Q: The target is an ankyrin repeat domain-containing protein.

Target sequence: MHCLTDYDVKLLVALNESLKGNRKFTDIFMKDGYPELAALSAAIHSDTEALDWLLKNGYPEFAVLSNAIDNEPNAILWLKKYKLDFLSTFAAACRKEDAAIKWFAERDLRVFILLIRTIHDILLHQSWDSSDIHKRRRS

Starting minibinder: MEFTPEEFGIDLSDFSEEAQELIREFFKVLRKANQNEELIAELKELLEEAEEYAEKSDDDEAAAWMLAIFRNGIELAEESHEYEERLGIKDEN

Folding the sequences together gives this model.
């Protein structure tokens, strides 16, 4: 079963840059043999083709993670069923659940704190865009 | 724990000696910036120097990694100080 802790910190920094829209790191993932990180980044940005790719290419844990970040109940239950506690806690922290945020802070998991912040900002912008398609984003 | 090259998984031998020098200076300032918010401006100046280096470098990938490291380090330093500001903001909205 795959987990974000399987990757070197350097790759997680690259994931954070890809999530922020730096396509150079998306290209690096494809070149260096990490298509699953490129797909995860795109799936978090609501790319349904990337989500399907994760499911079909042996990364169901990351597809489910993306859905759990979006608060989908079956994804959250799936992570708990398979005892993927790190991914469950990570998704909860992205949704700003206090206990999960404290869990990362207590363990000083710095690169994951950056990822959590970046993903939460993505979720926040998606919420604003969904509620007002014809207007500029409001805080 | 403060940011260090080891925490970012950096192997300095993957970089040119000029890039290694920029990275060492960046982390030296970064450790101090956790205690002094004014030093974030110095970090941003070092990022500008890294960007100039990257424009001249033949190794686009190594340069991209250095820039990612600097940008993420600055973000963590900013997050630390933003937390202190939030403590002064009332939650009434």
């Amino acid at each position: 079963m795959h987990c974000l802790t399987d990757y070197d910190v350097k790759l997680l920094v690259a994931l954070n840059e890809s999530l922020k829209g730096n396509r150079k790191f998306t290209d690096i993932f494809m070149k260096d043999g990490y298509p699953e990180l490129a797909a995860l980044s795109a799936a978090i940005h609501s790319d349904t083709e990337a989500l399907d790719w994760l499911l079909k290419n042996g990364y169901p844990e990351f597809a489910v993670l993306s859905n759990a970040i979006d608060n989908e109940p079956n994804a959250i239950l799936w992570l708990k069923k398979y005892k993927l506690d790190f991914l469950s806690t990570f998704a909860a922290a992205c949704r700003k659940e206090d206990a999960a945020i404290k869990w990362f802070a207590e363990r000083d998991l710095r690169v994951f704190i950056l990822l959590i912040r970046t993903i939460h900002d993505i979720l926040l912008h998606q919420s604003w865009d969904s509620s007002d398609i014809h207007k500029r984003r409001r805080s | 724990m403060e940011f260090t090259p080891e925490e970012f998984g950096i192997d300095l031998s993957d970089f040119s000696e000029e890039a290694q020098e920029l990275i060492r200076e960046f982390f030296k300032v970064l450790r101090k910036a956790n205690q002094n918010e004014e030093l974030i401006a110095e970090l941003k100046e070092l990022l500008e120097e890294a960007e100039e280096y990257a424009e001249k470098s033949d190794d686009d990938e190594a340069a991209a990694w250095m820039l990612a490291i600097f940008r993420n380090g600055i973000e963590l330093a900013e997050e630390s100080h933003e937390y202190e500001e939030r403590l002064g903001i009332k939650d009434e909205n």

A: All structures and binding outcomes here are computed predictions, not measurements.

Q: What does p.Ala68Phe do to the binder?

A: Predicted affinity falls sharply, and the start remains the running best. Ala68, in the binder's third helix, sits against target Glu17 and Phe25. With phenylalanine there, the binder cannot be placed reliably, which suggests that a space suited to a methyl group has no room for a ring.

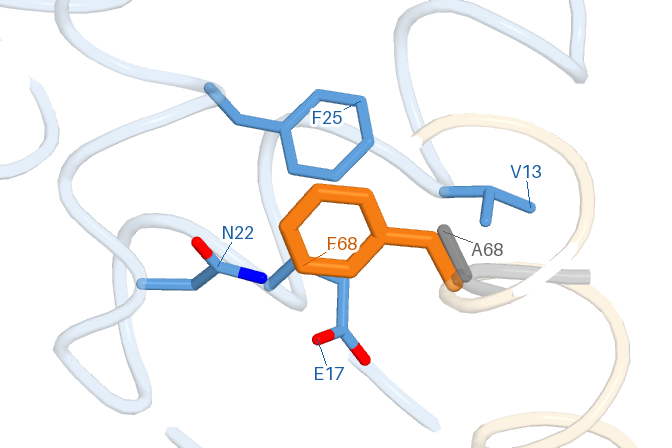
The p.Ala68Phe variant is laid onto the earlier pose, with the old side chain gray, the new one orange, and target Val13, Glu17, Asn22 and Phe25 blue. The close-ups each come from a single predicted structure, whose polar contacts are dashed; some don't hold up in repeat predictions, and the text doesn't count them.

Q: How does p.Glu75Lys/p.Leu87Tyr fare?

A: Predicted affinity rises greatly, making this the running best. Both positions lie in helix 3. Position 75 gives up its salt bridge to target Lys20 but still touches Leu114. Where Leu87 had no lasting contact, tyrosine lies against target Asp98, Ile101 and Lys102 and hydrogen-bonds to Asp98. That added surface may help, although this variant cannot separate the two substitutions.

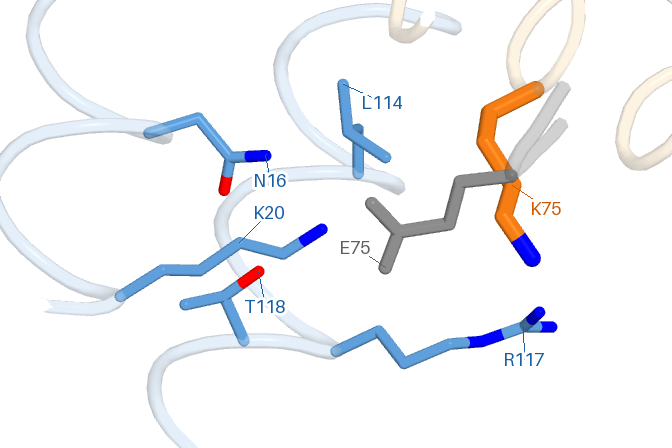
Binder p.Glu75Lys is shown with target Asn16, Lys20, Leu114 and Arg117.

Q: And p.Ser80Ala/p.Glu82Asp on top of that?

A: Predicted affinity falls, so neither is kept. In helix 3, Ser80 rests against target Arg110, which alanine only grazes. Glu82 forms a salt bridge with target Arg117, and aspartate, one carbon shorter, apparently cannot reach. Binder Tyr87 also loses its hydrogen bond to target Asp98. Either substitution could be responsible.

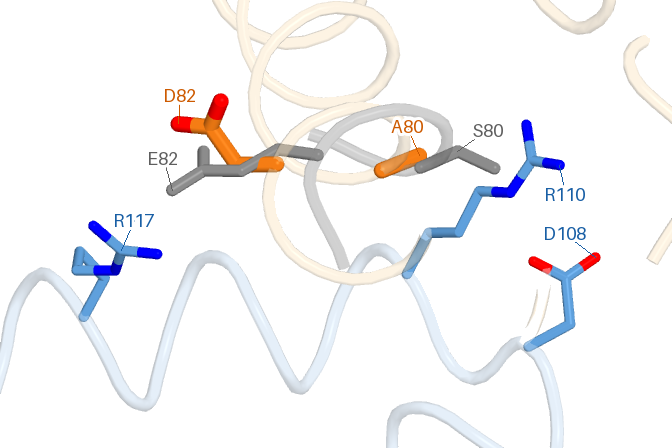
Binder p.Ser80Ala/p.Glu82Asp appears beside target Asp108, Arg110 and Arg117.

Q: What happens with p.Glu78Lys?

A: There is a large fall in predicted affinity, and Glu78 stays. Neither side chain at this helix 3 position holds a contact with the target. Elsewhere, binder Ile10, Asn34 and Asn72 lose their respective contacts with target Lys10, Arg110 and Val13, while binder Tyr87 gains target Ala105. The charge reversal may act indirectly, but the local contacts do not explain it.

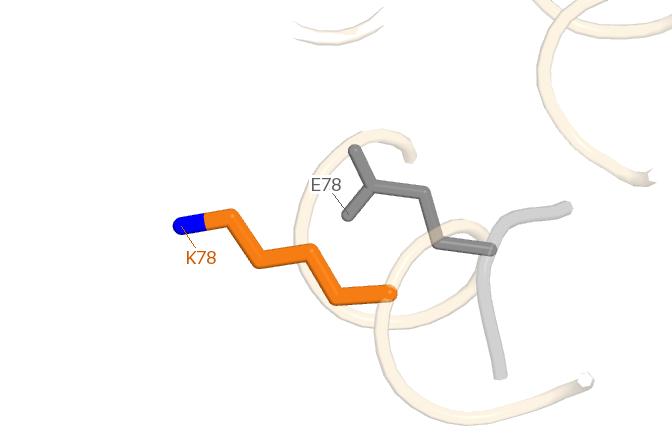
Binder p.Glu78Lys is shown with no target residue near enough to draw.

Q: What about p.Ala64His?

A: Predicted affinity falls, and the variant is dropped. Ala64 in helix 3 nestles against target Lys24 and Phe25, whereas histidine keeps only Lys24. As at binder position 68, a small side chain seems to fit better beside the target's aromatic ring.

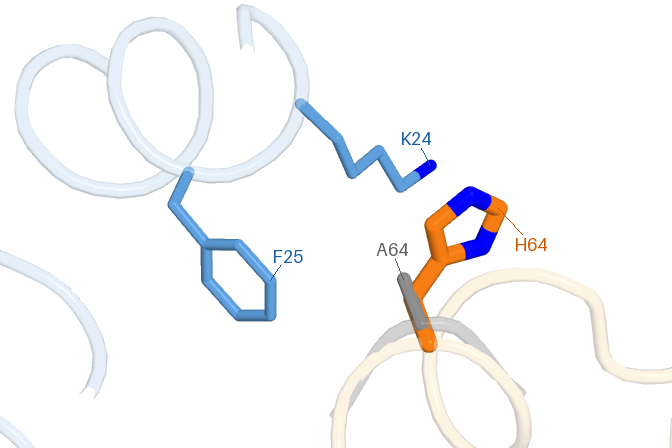
Target Lys24 and Phe25 are drawn with binder p.Ala64His.

Q: How does p.Glu79Ile compare?

A: Predicted affinity rises, and Ile79 joins the running best. The glutamate in helix 3 touched target Leu114 and formed a salt bridge with Arg117. Isoleucine instead lies against target Ile113 and Arg117. A branched hydrocarbon plausibly suits this largely nonpolar patch, including the arginine's carbon chain, well enough to outweigh the lost charge pair.

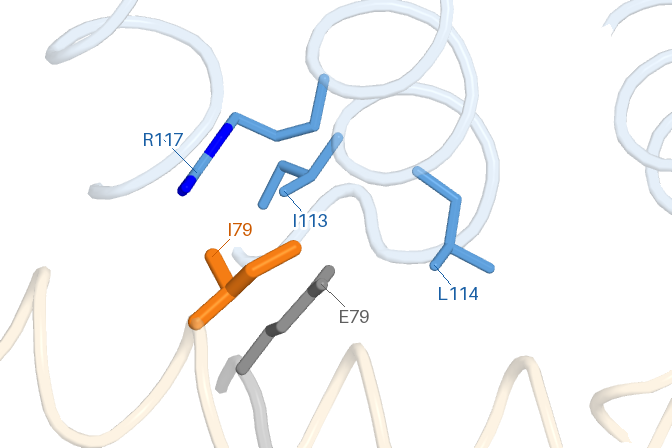
Binder p.Glu79Ile is shown with target Ile113, Leu114 and Arg117.

Q: What comes of p.Met1Tyr/p.Phe3Trp?

A: The pair lowers predicted affinity and is set aside. In the binder's opening loop, Met1 makes a backbone hydrogen bond to target Arg110, while tyrosine only brushes that residue and Asp108. Trp3 touches Arg110 as Phe3 did, but binder Glu7 loses its salt bridge to it. Larger rings may unsettle the loop, though their separate effects are unknown.

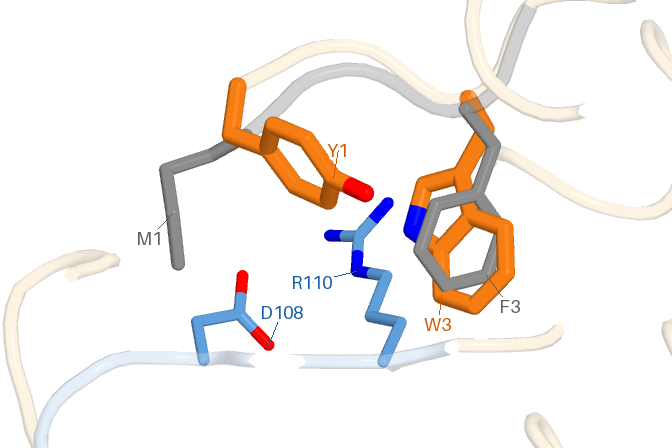
Binder p.Met1Tyr/p.Phe3Trp appears with target Asp108 and Arg110.

Q: And p.Trp65Leu?

A: Predicted affinity falls steeply, so Trp65 is retained. From helix 3, its broad indole ring spans target Lys10, Val13, Ala14 and Phe25. Leucine scarcely reaches Phe25. It is hydrophobic too, but probably too small to cover this surface.

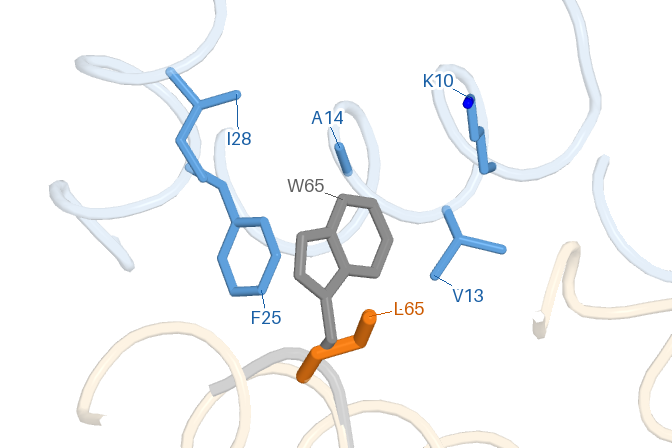
Binder p.Trp65Leu is shown among target Lys10, Val13, Ala14, Phe25 and Ile28.

Q: What is the result of p.Glu7Ile/p.Tyr87Val?

A: Predicted affinity is about level, and the running best stands. Loop residue 7 trades its salt bridge to target Arg110 for glancing contacts. Valine at 87 loses the tyrosine's hold on target Asp98, Ile101, Lys102 and Ala105, while binder Ile10 gains contact with target Lys10. The contacts do not explain why those losses cost so little, and the substitutions might offset each other.

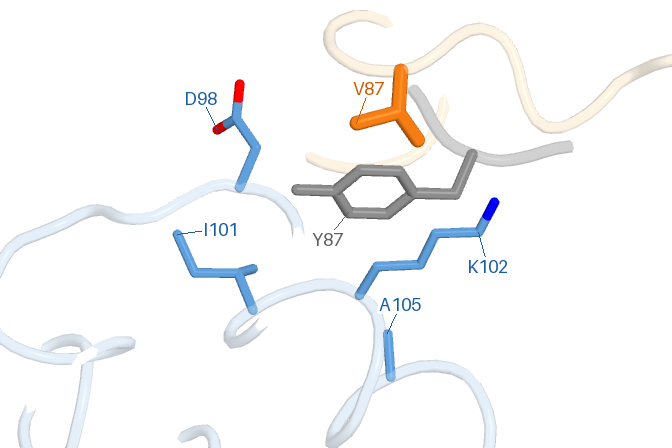
Binder p.Tyr87Val is drawn beside target Asp98, Ile101, Lys102 and Ala105.

Q: How does p.Trp65Ile do?

A: It brings a large fall in predicted affinity and is discarded. Isoleucine keeps no stable contact with the patch that tryptophan covers, and neighboring binder Ala64 comes away from target Phe25. Together with the leucine variant, this suggests that the site needs a broad, flat side chain.

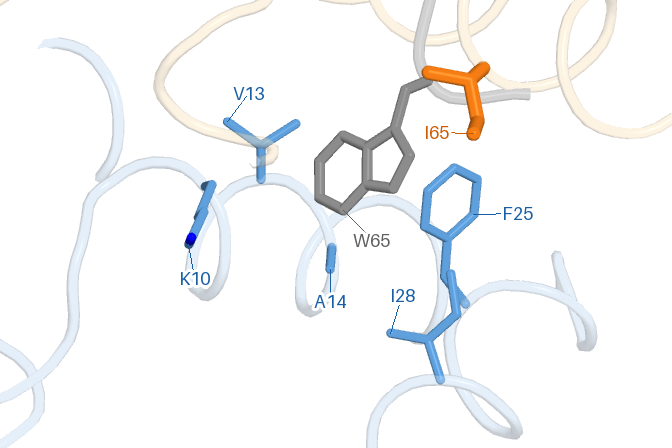
Target Lys10, Val13, Ala14, Phe25 and Ile28 are shown with binder p.Trp65Ile.

Q: What does p.Phe8Trp do?

A: Predicted affinity rises, and this becomes the running best. By this stage, Phe8 in the binder's loop only skims target Val9, Lys10 and Val13. Tryptophan settles against both valines, and its backbone hydrogen-bonds to that of Lys10. The larger ring probably seats the loop better, even though some contacts vanish, including the salt bridge from binder Glu7 to target Arg110.

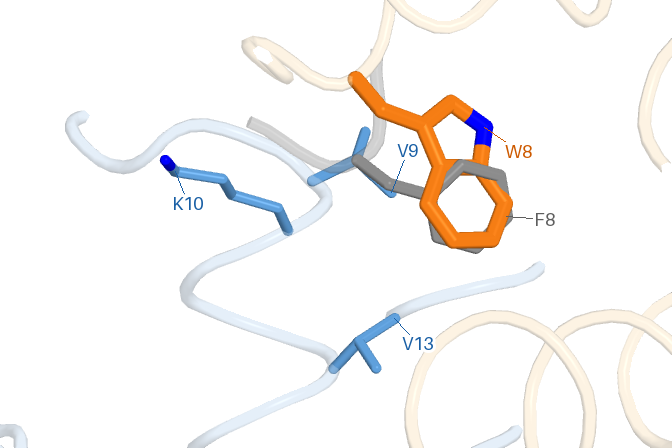
For p.Phe8Trp, the old binder is laid onto the new pose beside target Val9, Lys10 and Val13.

Q: What about p.Lys75Glu?

A: Predicted affinity hardly moves, so Lys75 is carried forward. Glutamate restores the salt bridge to target Lys20 and removes a positive charge near target Arg117, yet brings no evident benefit. Both side chains touch target Leu114. This hints that Tyr87 drove the earlier paired gain, although the level result of the variant containing Val87 leaves that uncertain.

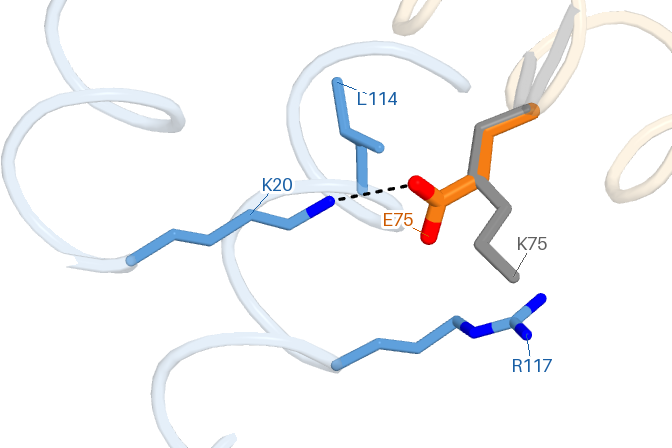
Binder p.Lys75Glu appears with target Lys20, Leu114 and Arg117.

Q: How does p.Tyr83Met/p.Asp91Tyr turn out?

A: It raises predicted affinity, and both substitutions enter the running best. In helix 3, Met83 keeps the tyrosine's contacts with target Ala105 and Ile113 but gives up Ile101 and Arg117. In the binder's tail, Asp91 had no regular partner, whereas Tyr91 hydrogen-bonds to the backbone of target Ala105 and lies against Asp108 and Arg110. Binder Arg86 also gains a salt bridge to target Asp98. A ring with a hydroxyl could anchor the tail, but neither substitution can be credited alone.

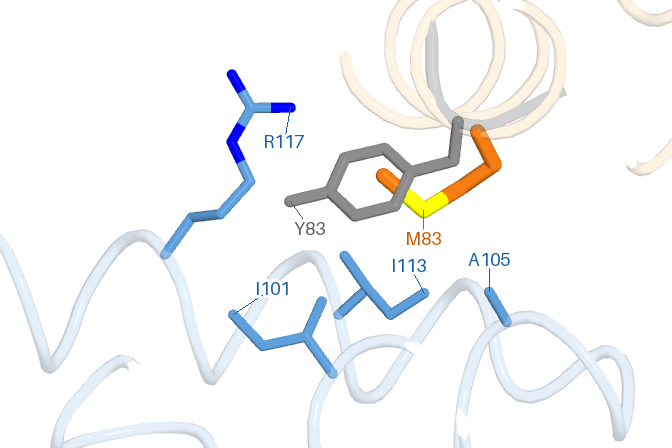
Binder p.Tyr83Met is shown with target Ile101, Ala105, Ile113 and Arg117.

Q: And p.Asn93Asp?

A: Predicted affinity is essentially unchanged, and Asn93 stays. This residue ends the binder chain and makes a backbone hydrogen bond to target Arg110, which is absent with aspartate. Chain ends are often mobile, so the bond may be worth little.

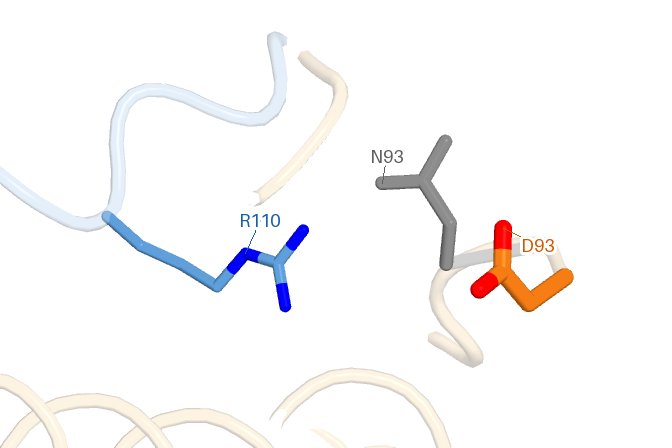
Binder p.Asn93Asp is drawn with target Arg110.

Q: What follows from p.Trp8Lys/p.Ile79Phe?

A: Predicted affinity falls a long way, and neither is adopted. Lys8 makes only faint contact with target Val9 and Lys10, losing the tryptophan's packing and backbone hydrogen bond. Binder Met1, Phe3 and Gly9 lose contacts too. Phe79 still touches target Ile113, Leu114 and Arg117, but no longer Arg110. A loosened loop is a plausible cause, though the bulkier residue at 79 may contribute.

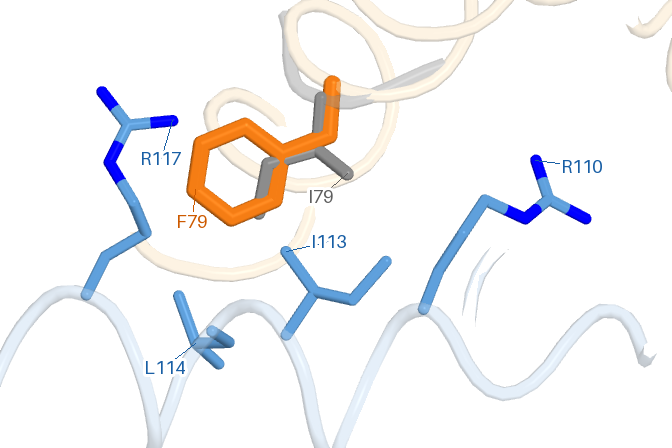
Binder p.Ile79Phe appears among target Arg110, Ile113, Leu114 and Arg117.

Q: Does p.Asp60Leu change anything?

A: Predicted affinity stays much the same, as the running best keeps Asp60. This helix 3 residue only just reaches target Lys24, and leucine finds no steady partner. The position seems too peripheral for a hydrophobic side chain to help.

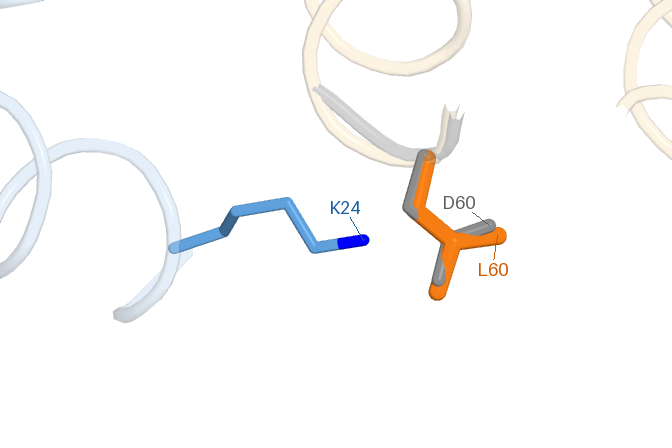
Target Lys24 is shown with binder p.Asp60Leu.

Q: What about p.Glu61His/p.Lys75Glu?

A: There is no clear shift in predicted affinity, and the pair is not kept. In helix 3, His61 preserves the contact with target Ile28, shedding both a salt bridge to Lys31 and a likely repulsion from Asp32. Those effects may cancel. Binder Glu75 again pairs with target Lys20 without apparent gain.

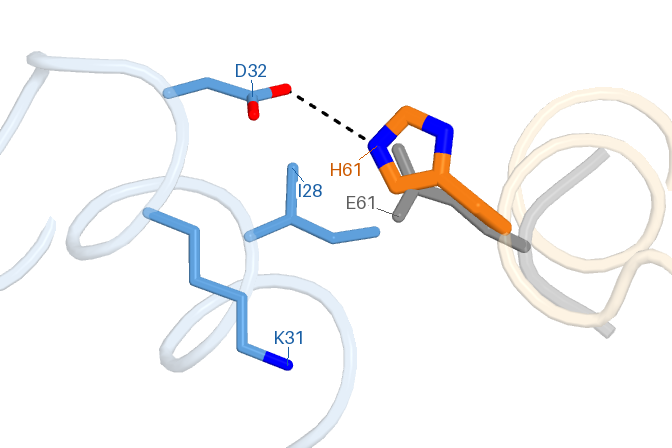
Binder p.Glu61His is drawn beside target Ile28, Lys31 and Asp32.

Q: How does p.Trp8Tyr/p.Leu76Ser fare?

A: Predicted affinity falls, leaving the running best as it is. Tyr8 retains target Val9 and the backbone bond to Lys10, but misses Val13. In helix 3, Leu76 lies against target Arg110 and Leu114, whereas serine hardly meets Arg110. Both substitutions remove nonpolar contact, so either or both may account for the fall.

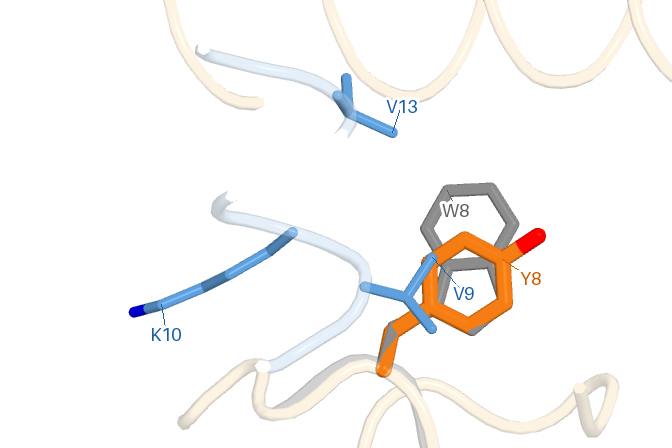
Binder p.Trp8Tyr is shown with target Val9, Lys10 and Val13.

Q: Which design is best overall?

A: It is the one carrying p.Phe8Trp/p.Glu75Lys/p.Glu79Ile/p.Tyr83Met/p.Leu87Tyr/p.Asp91Tyr. Its predicted affinity is far above that of the start, and its interface is modelled with confidence.

Final sequence: MEFTPEEWGIDLSDFSEEAQELIREFFKVLRKANQNEELIAELKELLEEAEEYAEKSDDDEAAAWMLAIFRNGIKLAEISHEMEERYGIKYEN

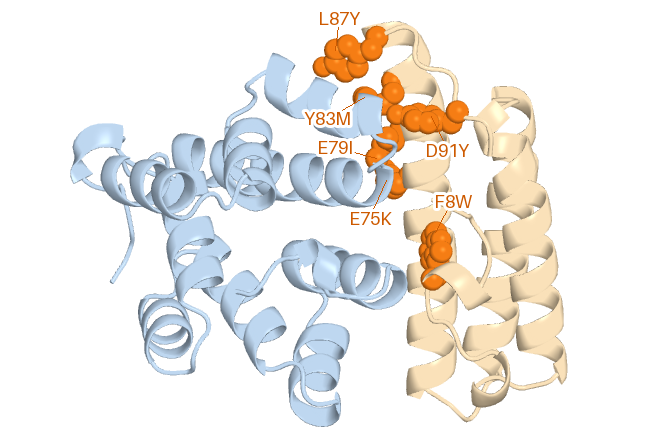
The whole final complex shows the target in pale blue and the binder in pale orange, with side chains that differ from the start as orange spheres.

Q: What does this target want from a binder?

A: The predictions favor close packing along helix 3, supported by the loops at both ends of the binder. They prefer tryptophan at 65, over target Lys10, Ala14 and Phe25, and at 8, over target Val9 and Val13. Alanine suits binder positions 64 and 68 beside target Phe25. Isoleucine at 79, and probably leucine at 76, suit the nonpolar surface around target Leu114.

The best model also has Met83, Tyr87 and Tyr91 around target Ala105, though their support comes from paired substitutions. Its polar links include binder Asn72 to target Asn16 and Glu17, Ser80 to target Arg110, and Glu82 to target Arg117, none varied alone. Binder positions 60, 61, 75 and 93 appear tolerant of the substitutions tried.

The predictions argue against bulk at 64 or 68, smaller aliphatic residues at 65 and lysine at 78. With less certainty, they also disfavor shrinking residues 8, 76, 80 and 82 or enlarging residues 1, 3 and 79.